# Reading the interface between a minibinder and SigW

The binder covered a largely helical surface of SigW, an ECF RNA polymerase sigma factor from Bacteroidota. This surface ran from a glutamate-rich stretch, past a proline-containing loop, to a helix bearing both nonpolar side chains and arginines.

Target sequence: MSRDKFHRIILPLKDKLFRLAWSIVRDSAEAEDIVQDMFVKLWSKIDEWDNIENLEAYCFRATKNLALDRMESLEIRKTENISPELESSTFTDRVTPFNKLEETERYTLLYNCIDQLPEKQKMVFQLREIEGMSYREIADTLQMSEEMVKVSLFRARGRLKKQLSGRRE

Starting minibinder, 81 residues: MSREEYLEDIEGTLEEVYRKLKRKVDRGRYPTPRHLEKLRNRYRDDIAEFQALRGSGSDPELNRRIERIIREIAELFRRFQ

The predicted pose of the binder on its target:
């Protein structure tokens, strides 16, 4: 039973878990380490798997929490290192396969705007707009009501529209 | 989506600002100037949205909770001036 749950539920999530971790820490090596740490932590609790009602949501929550803890450590390091290059290079260190100059600048602008959102809005936006999760799945993952998911998404979209239009209101 | 649910989301995002500032104060640390400005912008935007939604029919207890956290955040910002 538990081994079958791993293959059916956990392995298919690997790429989604990586993208969630990356959306928080903005570093591919750190995101890979976070997902690996989550799998190690999950395996250490193999005897408890049957007691977890929604294992998929658990994996997303665990990955989110590890990434937030890791991001907190990274922000402490940034605070101690007063380097504009470190802050400005965090996103640009990720090279995309579609590096046209205009497209690269647009992707950088979008992700910087997303990064400025409150964490709840950022996570709802990421899970809905990037990962394509249903409102119910997001609600289970973030431990909030579906109505609050919709409200957070509405506010996130409004802030992004304002920032991307270049207008300050 | 109800007015109360919208106000609850505002309360939640204000709580994020409070937590981040409170953590820095408790650890004796200073946010970077850029991070502090982000938090001030979020705080200002949430206040504006709260004020636009305040009115007859709002839950008075929810309004008081939001007003309290707004004041608590203002006190924390003064620590960084």
């Amino acid at each position: 039973m538990s081994r079958d749950k791993f293959h059916r539920i956990i392995l298919p999530l690997k790429d989604k878990l990586f993208r969630l971790a990356w959306s928080i820490v903005r570093d591919s090596a750190e995101a890979e380490d976070i997902v690996q740490d989550m799998f190690v932590k999950l395996w250490s609790k193999i005897d408890e798997w049957d007691n977890i009602e929604n294992l998929e949501a658990y994996c997303f929550r665990a990955t989110k929490n590890l990434a937030l803890d890791r991001m907190e450590s990274l922000e402490i390091r940034k605070t101690e290192n007063i380097s504009p290059e470190l802050e400005s290079s965090t996103f640009t260190d990720r090279v995309t396969p579609f590096n046209k100059l205009e497209e690269t600048e647009r992707y950088t602008l979008l992700y910087n705007c997303i990064d400025q959102l409150p964490e709840k809005q950022k996570m709802v936006f990421q899970l809905r707009e990037i990962e394509g999760m249903s409102y119910r799945e997001i609600a289970d993952t973030l431990q909030m009501s579906e109505e609050m998911v919709k409200v957070s998404l509405f506010r996130a979209r409004g802030r992004l529209k304002k920032q991307l239009s270049g207008r300050r209101e | 989506m109800s007015r109360e649910e919208y106000l609850e989301d505002i309360e939640g995002t204000l709580e994020e600002v409070y937590r981040k500032l409170k953590r820095k104060v408790d650890r004796g640390r200073y946010p970077t100037p850029r991070h502090l400005e982000k938090l001030r912008n979020r705080y200002r935007d949430d206040i504006a949205e709260f004020q636009a939604l305040r009115g007859s029919g709002s839950d008075p207890e929810l309004n008081r909770r939001i007003e309290r956290i707004i004041r608590e955040i203002a006190e924390l910002f003064r620590r960084f001036q």

All structures and binding outcomes described here were computed, not measured. Each mutant was built on the best design so far, called the incumbent, and compared with it. Every change refers to a binder residue.

## 1. Asp9Glu

Asp9, in the binder's first helix, formed salt bridges with target Lys120 and Arg155, hydrogen-bonded to Ser152, and lay against Met148 and Val151. In the prediction, Asp9Glu appeared to compromise binding. No reliable bound arrangement emerged. Since the charge was preserved, the extra length was the likely problem.

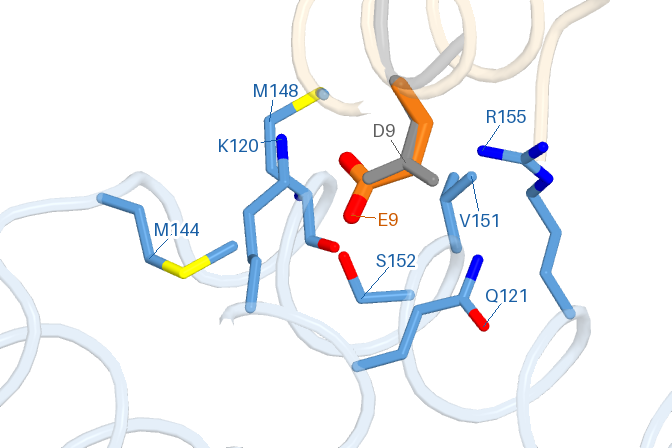
Asp9Glu is overlaid on the incumbent's pose, with the old side chain gray, the new one orange, and target residues including Lys120, Ser152 and Arg155 blue. Each close-up shows one of several predicted models, with close polar atoms joined by dashes; a bond that most other predictions lack is treated as absent in the text.

## 2. Asp9Lys

Asp9Lys reversed the charge that had paired with target Lys120 and Arg155. The mutant was predicted to bind less strongly than the incumbent. It could not be placed with confidence, but repulsion from those basic residues was a plausible cause.

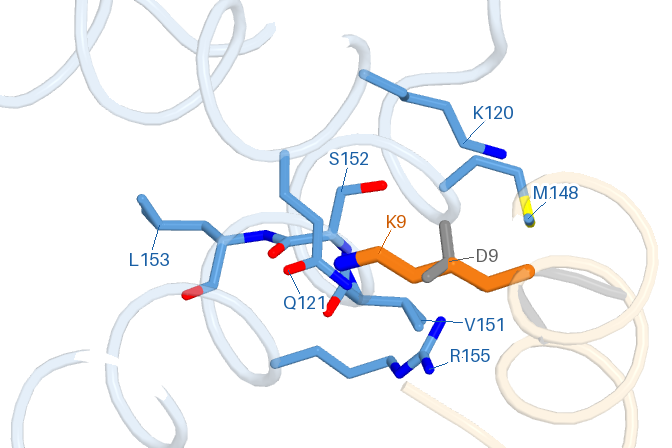
Asp9Lys is overlaid on the incumbent's pose near target Lys120, Ser152 and Arg155.

## 3. Glu5Lys and Glu16Tyr

Both changes lay in the first helix. Binder Glu5 touched target Met148 and the like-charged Glu147, while binder Glu16 rested on target Pro118 and hydrogen-bonded to the backbone of Glu119 and Lys120. With both changes, the complex was expected to be less stable, and its geometry was uncertain. Losing the backbone bonds may have outweighed any relief of repulsion, although neither change was tested alone.

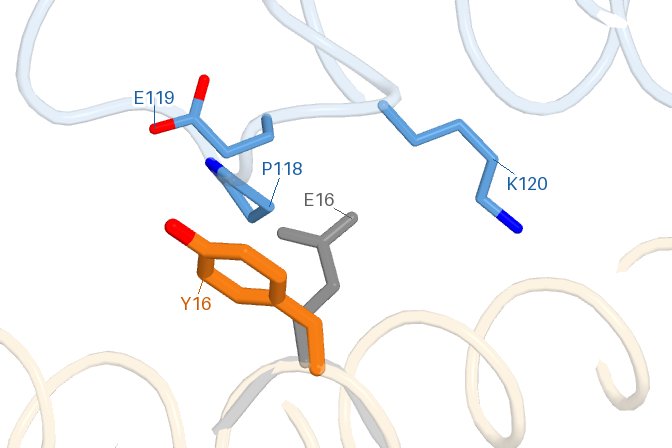
Glu16Tyr is overlaid on the incumbent's pose beside target Pro118, Glu119 and Lys120.

## 4. Asp45Ser

Asp45, in the binder's second helix, only grazed target Arg159 and Lys162. In the presence of Asp45Ser, predicted binding was greatly enhanced, and this mutant became the incumbent.

The serine hydrogen-bonded to target Arg159. Elsewhere, binder Lys20 gained a salt bridge to target Glu75 and binder Arg29 met target Glu80, while binder Arg27 lost its bridge to target Glu72. Binder Asp46 and Glu49 already paired with target Arg159, so a small neutral partner may have suited this spot better than another acid.

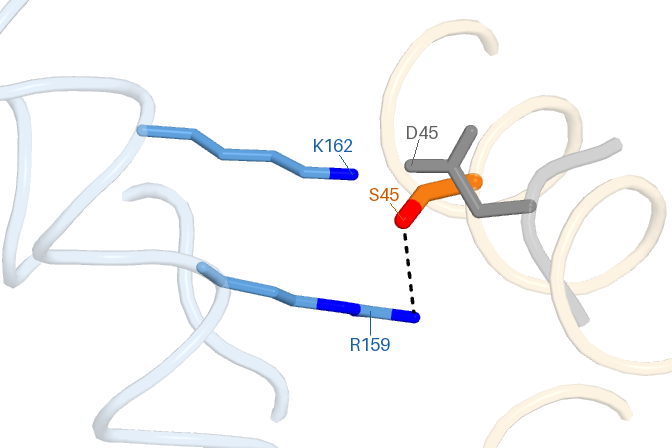
Asp45Ser is shown with target Arg159 and Lys162.

## 5. Met1Trp

Met1, at the binder's amino terminus, leaned on target Val151 and Phe154. By the calculation, Met1Trp appeared roughly neutral, and it was not kept. Tryptophan retained those contacts, reached target Lys150 and made a backbone hydrogen bond to Glu147. Added contacts may have counted for little at a potentially mobile chain end.

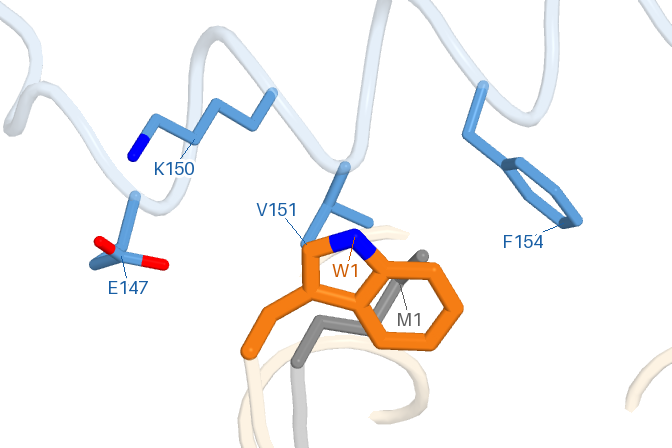
Met1Trp is shown with target Glu147, Lys150, Val151 and Phe154.

## 6. Lys24Phe

Lys24, late in the binder's first helix, hydrogen-bonded to target Thr79 and formed a salt bridge with Glu80. The Lys24Phe mutant was predicted to bind far more strongly than the incumbent, and replaced it.

The ring settled against target Glu75, Ile76 and Thr79. Even an acidic stretch offers nonpolar surface, and covering it was probably worth more than a salt bridge that had to compete with water.

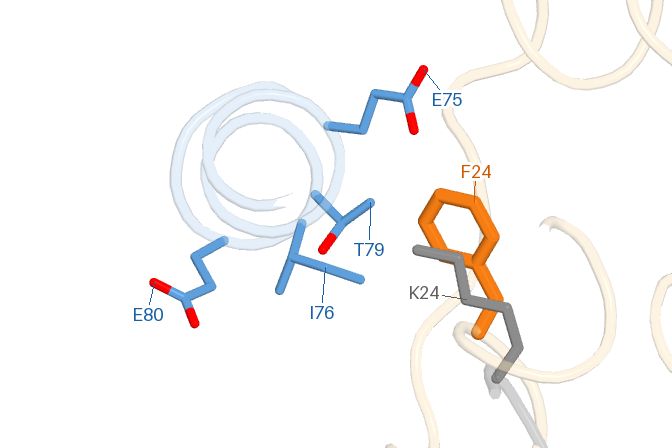
Lys24Phe is shown with target Glu75, Ile76, Thr79 and Glu80.

## 7. Pro31Ile

Pro31, in the loop between the binder's first two helices, made only glancing contact with target Thr79. With Pro31Ile, the complex was expected to be much less stable.

Isoleucine found no lasting partner. Binder Arg27 and Arg34 lost contact with target Ile76 and Glu87, respectively, although binder Arg29 now reached that isoleucine. The direct contacts explained little; proline's restricted backbone may have held the loop in shape.

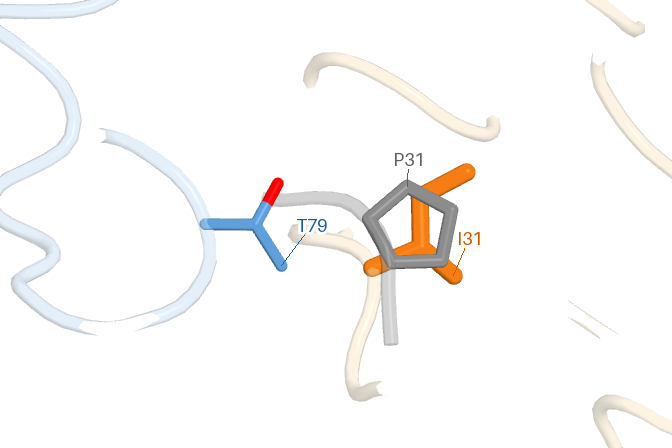
Pro31Ile is shown with target Thr79.

## 8. Thr32Phe

Thr32, in the same binder loop, sat against target Lys78 and Glu87. In the presence of Thr32Phe, modelled binding was diminished. Phenylalanine kept only the Lys78 contact, and binder Arg34 also parted from target Glu87. The ring may have been too bulky for this position.

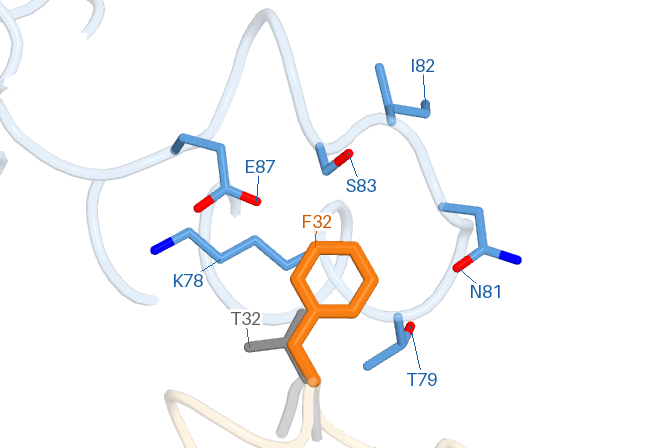
Thr32Phe is shown with target residues including Lys78, Thr79 and Glu87.

## 9. Tyr6Trp and Asp9Glu

In the first helix, binder Tyr6 lay on target Phe154 and Arg155, and binder Asp9 bridged target Lys120 and Arg155. In the prediction, the two changes together appeared to weaken binding.

Tryptophan kept the tyrosine's partners. Glutamate hydrogen-bonded to target Gln121 and Ser152 and still paired with Arg155, but lost Lys120. That loss offered a possible explanation, consistent with the first mutant, though the tryptophan's share remained unknown.

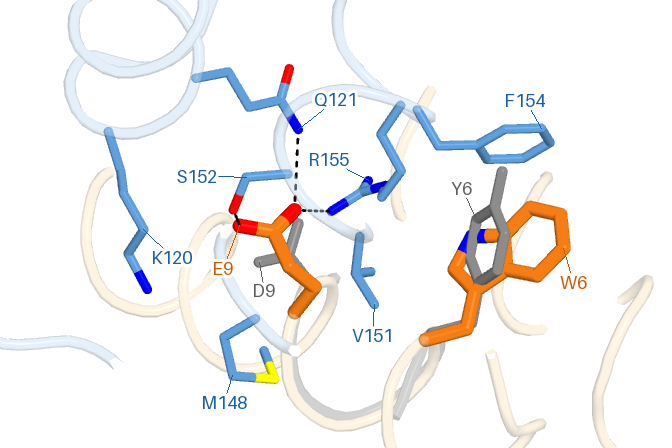
Tyr6Trp and Asp9Glu are shown with target residues including Lys120, Gln121, Phe154 and Arg155.

## 10. Glu16Arg

Binder Glu16 hydrogen-bonded to the backbone of target Glu119 and Lys120, where a helix begins. The Glu16Arg mutant was predicted to bind far less strongly than the incumbent, and had no dependable pose. Exposed backbone NH groups at the start of a helix favor an acidic hydrogen-bond acceptor, a role that arginine presumably could not fill.

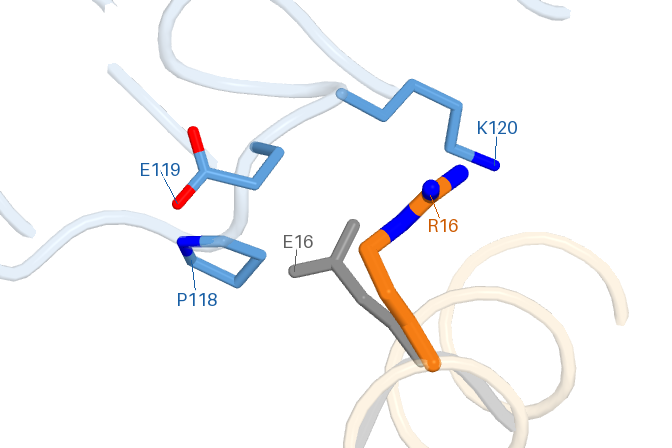
Glu16Arg is overlaid on the incumbent's pose beside target Pro118, Glu119 and Lys120.

## 11. Thr13Ser

Thr13, midway along the binder's first helix, touched target Pro118 and hydrogen-bonded to Arg155. Once the binder acquired Thr13Ser, the modelled complex was much less stable.

Serine still touched the proline but lost the bond to the arginine, and new hydrogen bonds from binder Asp9 and Lys38 did not compensate. Threonine's methyl group may have both filled space and oriented its hydroxyl.

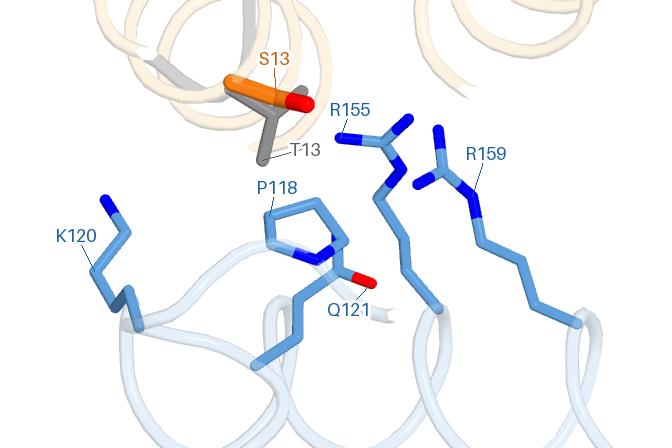
Thr13Ser is shown with target residues including Pro118, Gln121 and Arg155.

## 12. Asp9Glu and Arg29Glu

Binder Asp9 paired with target Lys120 and Arg155, while Arg29, in the binder's loop, paired with target Glu80. With both changes present, predicted binding was sharply diminished.

Binder Glu9 again lacked the bridge to target Lys120, and binder Glu29 left target Glu80 for Ile76. Nearby, binder Phe24 and Arg27 lost contact with target Thr79 and Ile76, respectively. Losing salt bridges in separate parts of the interface probably outweighed the hydrogen bonds gained, but the cost could not be divided between the changes.

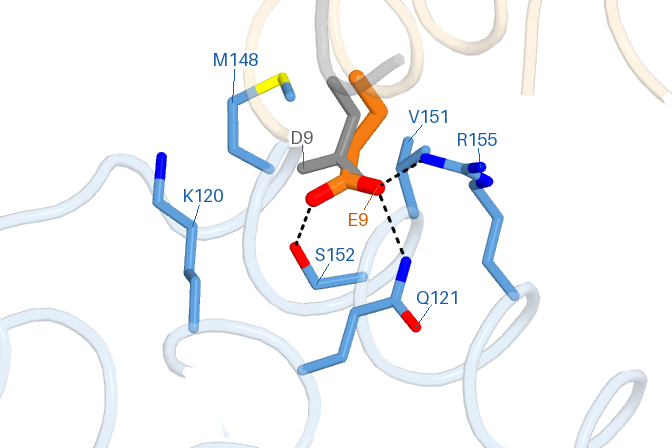
Asp9Glu is shown with target residues including Lys120, Gln121, Ser152 and Arg155.

## 13. Arg23Met and His35Leu

Arg23, in the binder's first helix, touched target Ile76 and formed a salt bridge with Glu72. His35, in its second helix, rested on target Glu75. By the calculation, the pair of changes appeared to boost binding, and both were carried forward.

Methionine kept both of the arginine's partners without the salt bridge, leucine stayed on target Glu75, and binder Lys20 came to lie against that glutamate too. Nonpolar packing again seemed to suit this helix, although neither change could be credited alone.

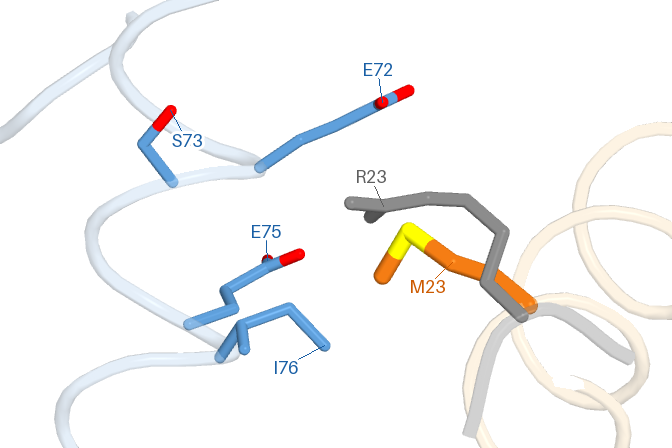
Arg23Met is shown with target Glu72, Ser73, Glu75 and Ile76.

## 14. Phe24Ile

Binder Phe24 covered target Glu75, Ile76 and Thr79. The Phe24Ile mutant was predicted to bind less strongly than the incumbent. Isoleucine merely brushed target Ile76 and Thr79, suggesting that nonpolar character was not enough without the ring's reach and broad face.

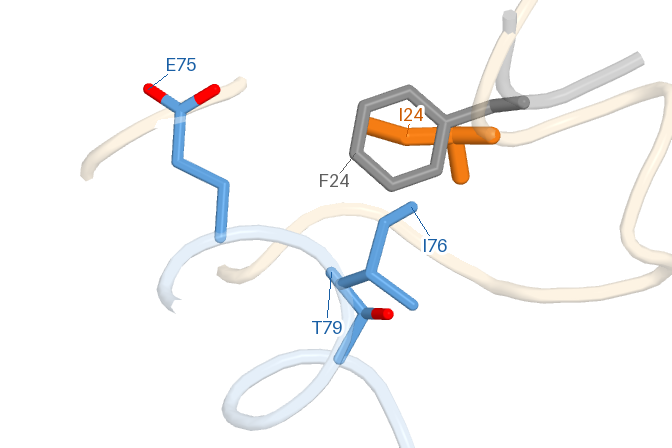
Phe24Ile is shown with target Glu75, Ile76 and Thr79.

## 15. Asp9Phe and Arg34Asn

Binder Asp9 held its salt bridges to target Lys120 and Arg155, whereas Arg34, in the binder's second helix, scarcely reached target Asp115. With both changes, the complex was expected to be far less stable. No trustworthy pose was obtained. Replacing a small acid with a bulky ring was the likelier cause, given the other position 9 mutants, but Arg34Asn may have contributed.

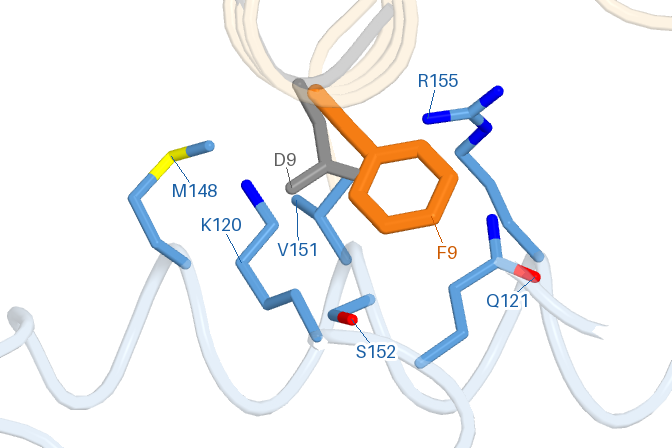
Asp9Phe is overlaid on the incumbent's pose near target Lys120, Met148 and Arg155.

## 16. Thr13Gln

Binder Thr13 still lay on target Pro118 and hydrogen-bonded to Arg155. In the presence of Thr13Gln, computed binding was greatly reduced.

Glutamine kept the proline contact but not the hydrogen bond. Binder Glu16 also lost its hold on target Pro118 and the backbone of Glu119 and Lys120. With both a smaller and a longer polar residue faring poorly, the site seemed to favor threonine's particular shape.

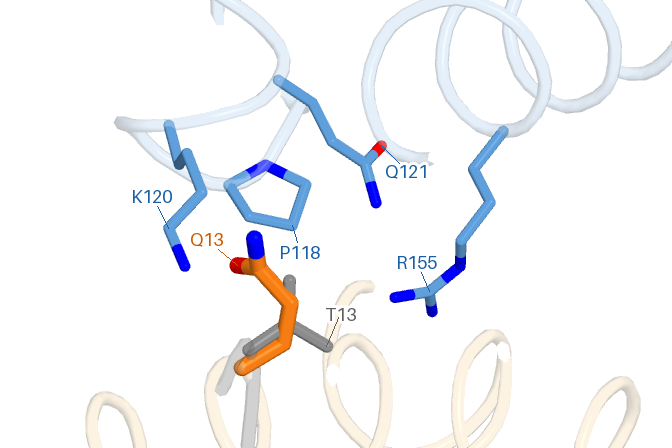
Thr13Gln is shown with target Pro118, Lys120, Gln121 and Arg155.

## 17. Glu16Arg

This change was repeated in the binder that now carried Met23 and Leu35, where Glu16 still bonded to the backbone of target Glu119 and Lys120. In the prediction, Glu16Arg appeared to compromise binding severely. The pose was again unresolved, and the gains elsewhere apparently could not offset the loss of the acid at the start of the target helix.

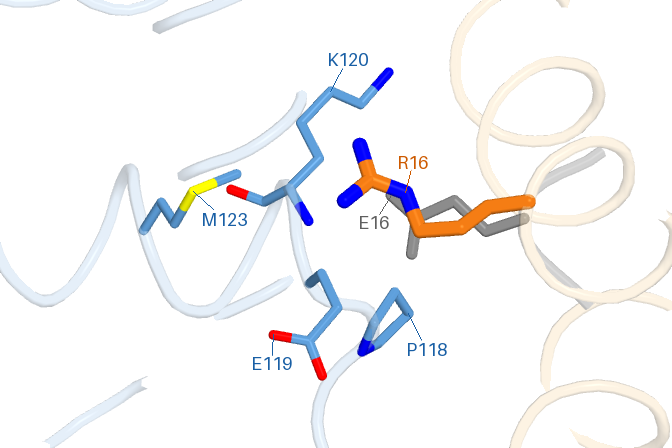
Glu16Arg is overlaid on the incumbent's pose beside target Pro118, Glu119, Lys120 and Met123.

## The resulting design

The best design was mutant 13, which carried Arg23Met, Lys24Phe, His35Leu and Asp45Ser. It was predicted to bind far better than the start, with a confidently modelled interface.

Final sequence: MSREEYLEDIEGTLEEVYRKLKMFVDRGRYPTPRLLEKLRNRYRSDIAEFQALRGSGSDPELNRRIERIIREIAELFRRFQ

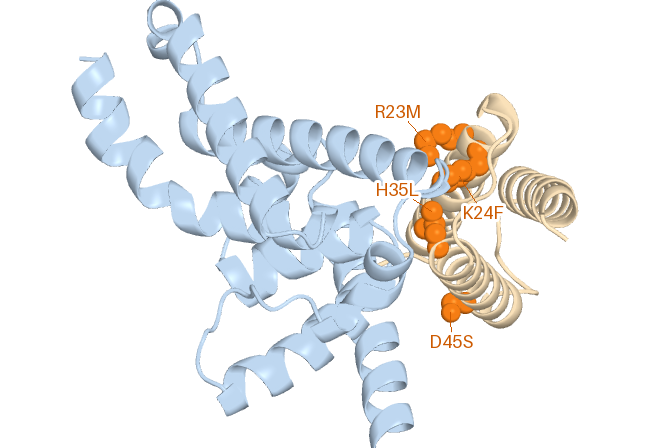
The whole final complex is shown with the target pale blue, the binder pale orange, and the side chains that differ from the start as orange spheres.

## What SigW wanted from a binder

The predictions favored a precisely fitted polar row on the binder's first helix: a short acid at position 9 for target Lys120 and Arg155, threonine at 13 for target Pro118 and Arg155, and glutamate at 16 for the backbone of target Glu119 and Lys120. On the second helix, they favored serine over aspartate at 45, facing target Arg159. Binder Asp46 and Glu49 paired with target Arg155 and Arg159 but were never varied.

Around target Ile76, they favored nonpolar packing despite the surrounding glutamates, with an aromatic ring at binder position 24 and, as a pair, methionine at 23 and leucine at 35.

They disfavored lengthening the binder's Asp9, reversing the charge at 9 or 16, resizing Thr13, and putting larger nonpolar residues in place of its loop residues Pro31 and Thr32.